# Substitutions in a minibinder against an OsmC-like protein

The binder covered a largely helical surface on an OsmC-like protein from Hydrogenothermaceae. There, tyrosine, histidine and aliphatic side chains lay among positively charged lysine and arginine, with a loop from the target's N-terminal region nearby.

Target sequence: MLAPVKEEKRTVSLSLEDEKWLSKALNAEEIKDIDISDMKVKATDLMLMALGYCFGITIQAYTNHKGYKIEDVKIEVIGEKHPKENRYERLSINVSFKSDLTEEQITRVMEIGKRGCTVGNTLEKGAIIEKKYIG

Starting binder, 92 residues: GSPQEIYEKVSPYLSPEARELLRELINHIMNSDDKEEGIKKLRELARLLKKEGEKPKKVDEMQDVLFLVIYSDGTVTEKFLNEILSAAKQMN

The binder's third helix met target His65, its fourth lay across Ala61, Tyr62 and Ile112, and its fifth reached Arg115. All structures and effects on binding described here came from computation rather than experiment. Each variant was built on the best design so far and compared with it.

## L42Y + D64F

L42Y + D64F was predicted to be damaging. Binder Leu42 had rested against target His65, while Asp64 had hydrogen-bonded to target Tyr62 and formed salt bridges with Lys66 and Arg108. The variant could not be placed reliably. Phenylalanine cannot make those polar bonds, although either substitution could have caused the loss.

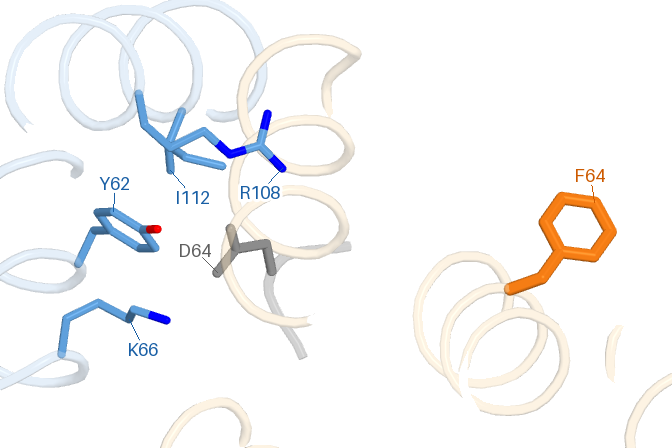
D64F laid onto the earlier design's pose, with the old side chain gray, the new one orange and target Tyr62, Lys66, Arg108 and Ile112 blue. Here and below, any dashes link polar atoms that lie close in one sampled model; a bond that most other predictions lack is treated as absent in the text.

## I39Y

I39Y, in helix 3, brought a large predicted gain and was carried forward. Tyrosine lay against target His65 as isoleucine had, but the binder shifted. Its Arg43 gained a hydrogen bond to His65, and its Tyr71 bonded to the side chain and backbone of target Thr58. The larger ring probably helped by reseating the binder.

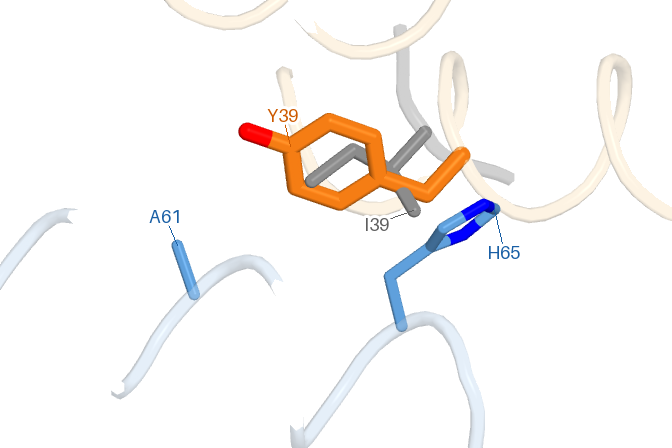
I39Y beside target Ala61 and His65.

## M30V + Y71V

M30V + Y71V left computed binding about level and was not kept. Binder Met30, in helix 2, had touched target Ala3, whereas valine only grazed Pro4 and Lys6. In helix 4, Val71 lost tyrosine's hydrogen bonds and most of its packing against target Thr58, Ala61 and Gly116, suggesting that these contacts were dispensable.

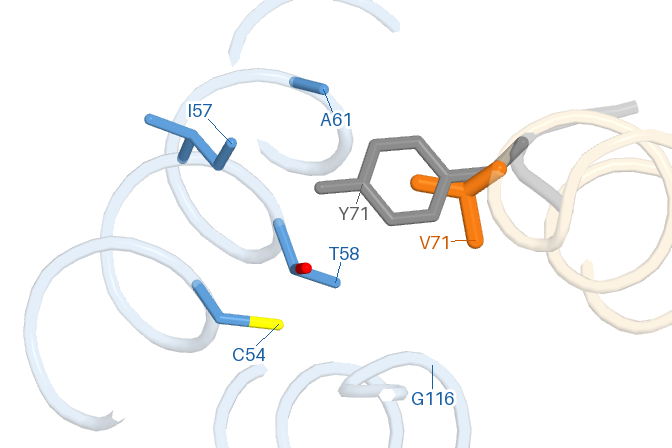
Y71V with target Cys54, Ile57, Thr58, Ala61 and Gly116.

## Y71D + E83N

Y71D + E83N came out far behind in the prediction. Binder Asp71 scarcely reached target Thr58 and Gly116, and Asn83 gave up the salt bridge from helix 5 to target Arg115. New contact between binder Tyr39 and target Ala61 did not compensate. The cost may have come from the broken bridge, a carboxylate partly shielded from water, or both.

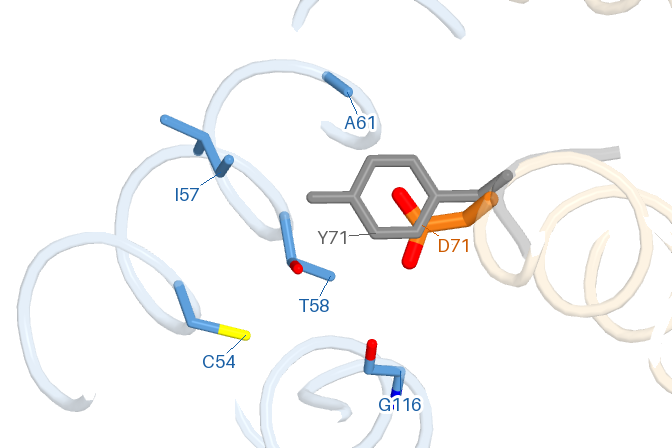
Y71D near target Cys54, Ile57, Thr58, Ala61 and Gly116.

## L42H

With L42H, predicted affinity was much lower. Binder His42 still lay against target His65 and even hydrogen-bonded to it, while binder Asp33 gained contact with target Lys6. However, binder Gln63 lost its own bond to His65. A polar ring replacing leucine probably disturbed this cluster: an added hydrogen bond need not be a net benefit.

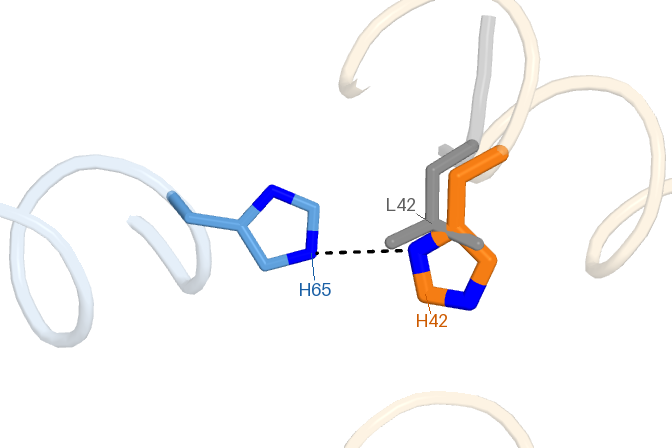
L42H next to target His65.

## Y71L + D73M

Y71L + D73M was predicted to be tolerated, without a gain, and was set aside. Binder Leu71 kept contact with target Thr58 and Gly116 without hydrogen bonding, again suggesting a permissive position. In the following loop, Met73 removed a negative charge near target Glu8 but only brushed that residue and Lys6.

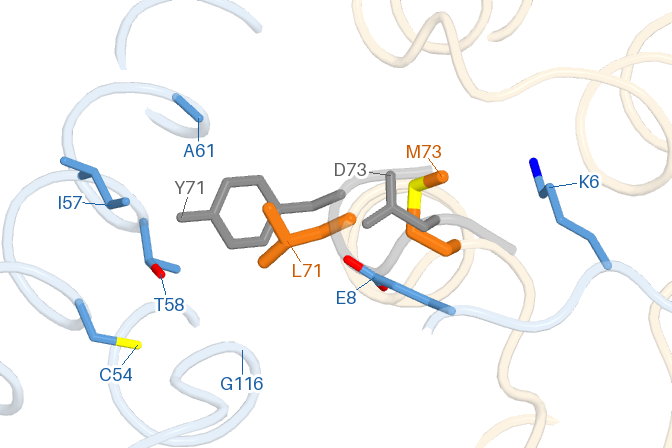
Y71L + D73M with target Lys6, Glu8, Cys54, Ile57, Thr58, Ala61 and Gly116.

## D64Y + D73N

Computed binding went down sharply with D64Y + D73N, and no dependable model of the complex emerged. Removing the charge at binder position 73 had been tolerated in the preceding variant, so suspicion fell on position 64. Bulky, neutral tyrosine could not replace aspartate's salt bridges to target Lys66 and Arg108.

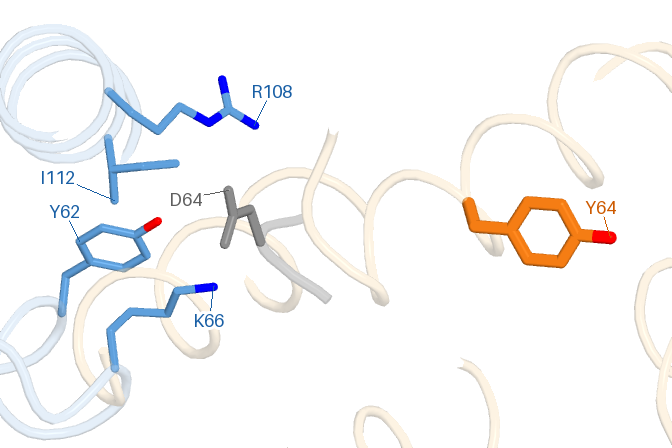
D64Y laid onto the earlier design's pose, near target Tyr62, Lys66, Arg108 and Ile112.

## P3G + R43T

P3G + R43T made little difference to predicted affinity and was not retained. In binder helix 1, glycine lost proline's faint contact with target Val5. The short Thr43 hardly reached target His65, whose side chain and backbone had both bonded to arginine. Those bonds apparently contributed little overall.

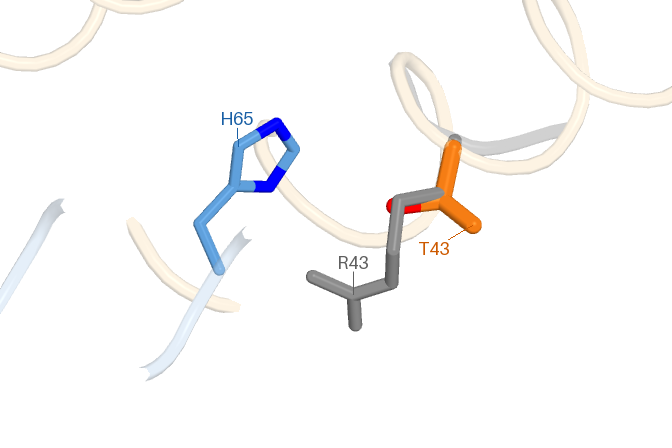
R43T beside target His65.

## L42Y + E83Q

A large predicted loss followed L42Y + E83Q, leaving the binder's placement uncertain. Tyrosine may have crowded target His65 where binder Leu42 had fitted, and neutral glutamine could not preserve Glu83's salt bridge to target Arg115. The two effects could not be separated.

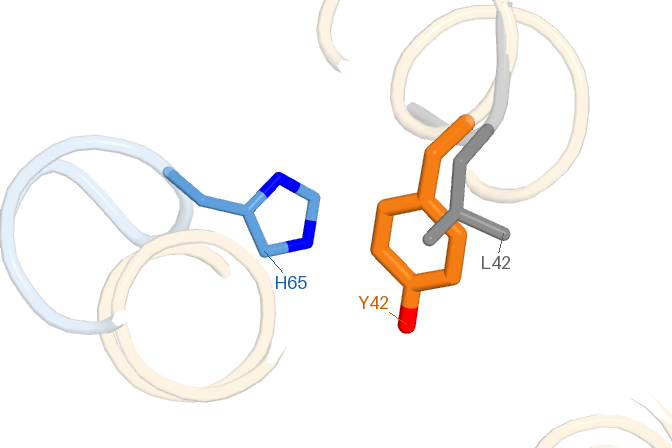
L42Y laid onto the earlier design's pose, beside target His65.

## D64S + F67W

D64S + F67W, both in helix 4, was predicted to be severely damaging. Binder Phe67 had nestled among target Ala61, Tyr62, His65 and Ile112, beside the salt bridges of binder Asp64. No trustworthy arrangement was obtained for the variant. Serine lacked the charge, and tryptophan may have been too large.

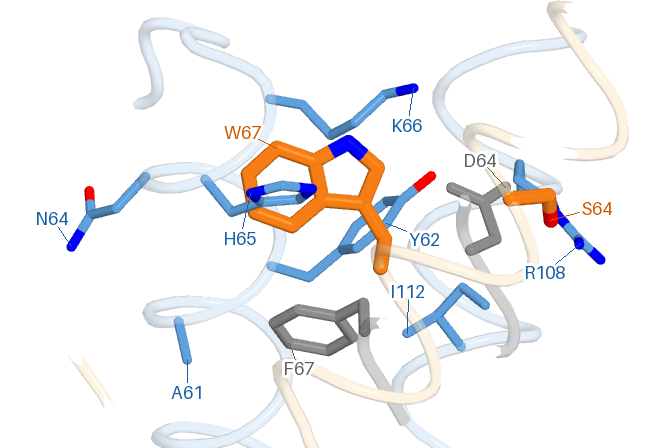
D64S + F67W laid onto the earlier design's pose, with target Ala61, Tyr62, Asn64, His65, Lys66, Arg108 and Ile112.

## N27Y + G74L

N27Y + G74L came out behind in the prediction. Binder position 27, in helix 2, had no lasting target contact before or after. Loop residue Leu74 lost glycine's light touch on target Val5, while binder Asp73 gained a salt bridge to target Lys6. These contacts did not explain the loss.

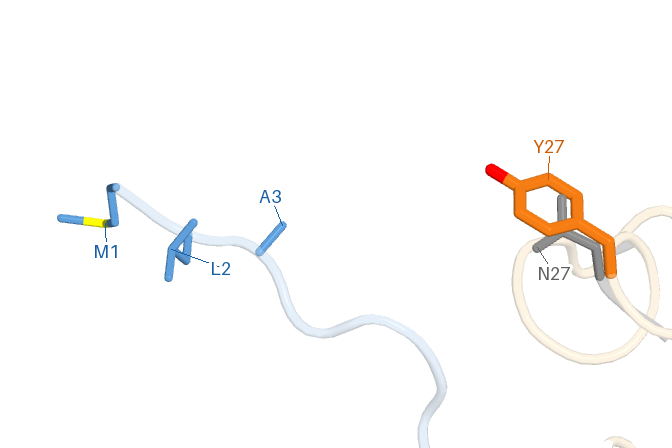
N27Y with target Met1, Leu2 and Ala3.

## E54K + T75R

E54K + T75R was predicted to be advantageous, and both substitutions joined I39Y. Neither binder loop position had engaged the target consistently. Lys54 still did not, but the long Arg75 side chain hydrogen-bonded to the backbone of target Glu7. That bond was a plausible cause, although neither substitution was tested alone.

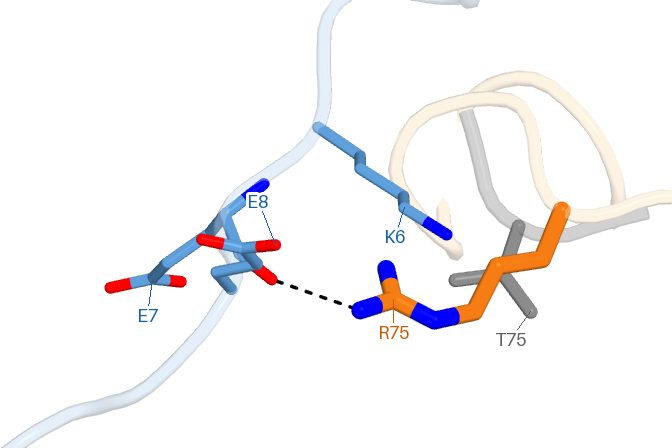
T75R near target Lys6, Glu7 and Glu8.

## L42R + F67I

Predicted affinity was far lower with L42R + F67I, and the new contacts could not be established. Binder Leu42 and Phe67 had both presented nonpolar surfaces to target His65. Introducing a charge at one and removing the broad ring at the other probably disrupted that packing.

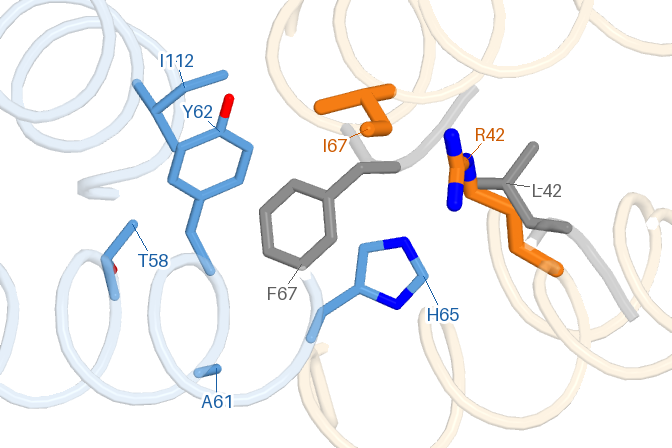
L42R + F67I with target Thr58, Ala61, Tyr62, His65 and Ile112.

## S32M + Q63H

S32M + Q63H produced a heavy predicted loss, with no reliable binding geometry. Binder loop residue Ser32 had lacked a persistent target contact in the best design so far, whereas Gln63, in helix 4, had touched and hydrogen-bonded to target His65. A rigid histidine ring may have been unable to reproduce that fit, though Met32 could also have contributed.

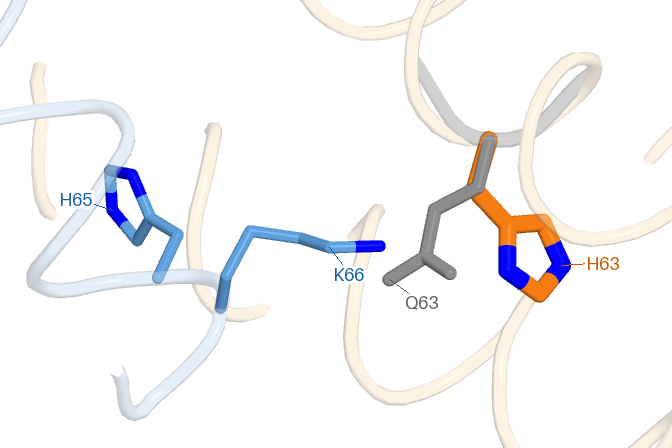
Q63H beside target His65 and Lys66.

## Y71H

Y71H alone was neutral in the prediction and was not adopted. The binder's smaller ring kept a hydrogen bond to target Thr58 and contact with Gly116, but lost the bond to the Thr58 backbone and the packing against Ala61. This fitted the position's apparent tolerance of uncharged replacements.

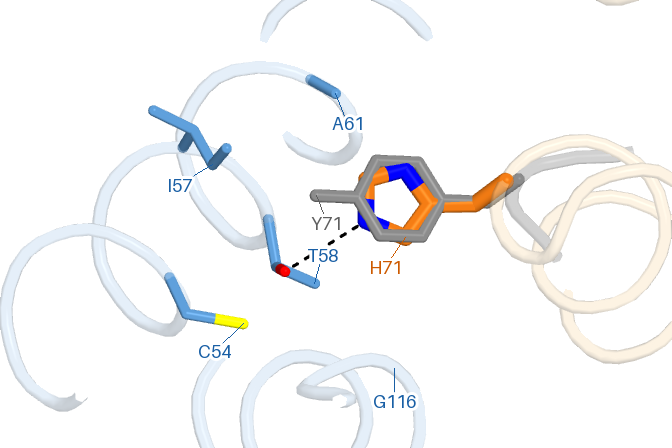
Y71H with target Cys54, Ile57, Thr58, Ala61 and Gly116.

## Y71H + F80M

Computed binding went up with Y71H + F80M, and both were kept. Binder His71 now bonded to the backbone of target Gly116 as well as to Thr58. Met80, in helix 5, merely skimmed target Arg115, as phenylalanine had. Because Y71H alone had been neutral, the gain appeared to require F80M, perhaps through a small adjustment in how histidine sat.

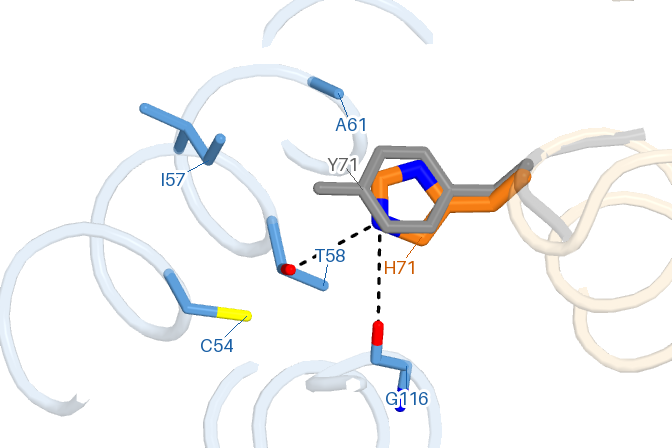
Y71H in the paired variant, with target Cys54, Ile57, Thr58, Ala61 and Gly116.

## I70V

I70V left predicted affinity essentially unchanged and was not carried forward. Neither side chain at this position in binder helix 4 maintained contact with the target, so removing one methyl group presumably left the interface undisturbed.

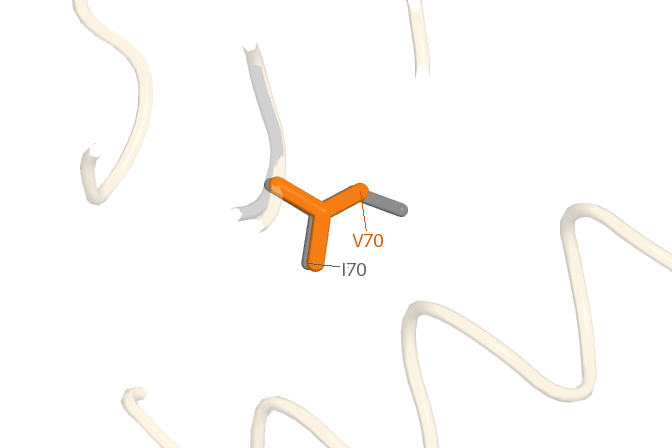
I70V, with no target residue close enough to be drawn.

## What the target wants from a binder

The best design overall carried I39Y + E54K + Y71H + T75R + F80M. It came out far ahead of the start in the prediction, with a confidently modelled interface.

Final sequence: GSPQEIYEKVSPYLSPEARELLRELINHIMNSDDKEEGYKKLRELARLLKKEGKKPKKVDEMQDVLFLVIHSDGRVTEKMLNEILSAAKQMN

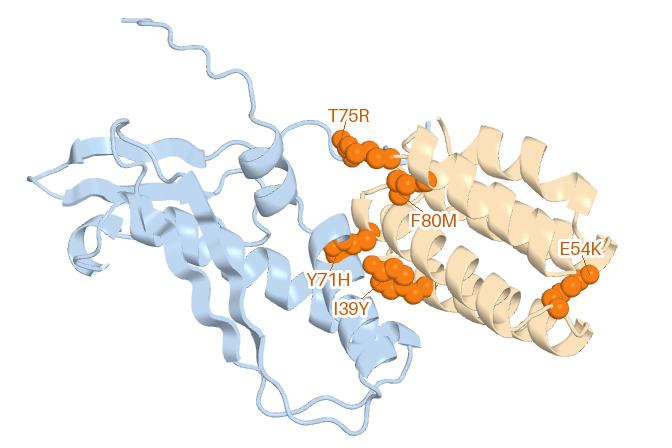
The final complex, with the target pale blue, the binder pale orange and side chains that differ from the start as orange spheres.

The predictions favored surrounding target His65 with an aromatic Tyr39, an aliphatic Leu42, a hydrogen-bonding Gln63 and the ring of Phe67, while binder Leu68 covered target Ile112 and Arg115. They also favored acidic side chains facing the target's positive charges: Asp64 opposite Lys66 and Arg108, and Glu83 opposite Arg115. Among these positions, only 39 and 42 were tested by single substitutions, and Leu68 was never varied.

At the margins, the predictions favored histidine at binder position 71 together with Met80, and a long hydrogen-bond donor, Arg75, together with Lys54. Positions 43 and 71 accepted smaller uncharged side chains. The changes to avoid, judging mostly from paired substitutions, were polar or bulky residues at 42, reshaping 63 or 67, an acid at 71, and removing the negative charge at 64 or 83.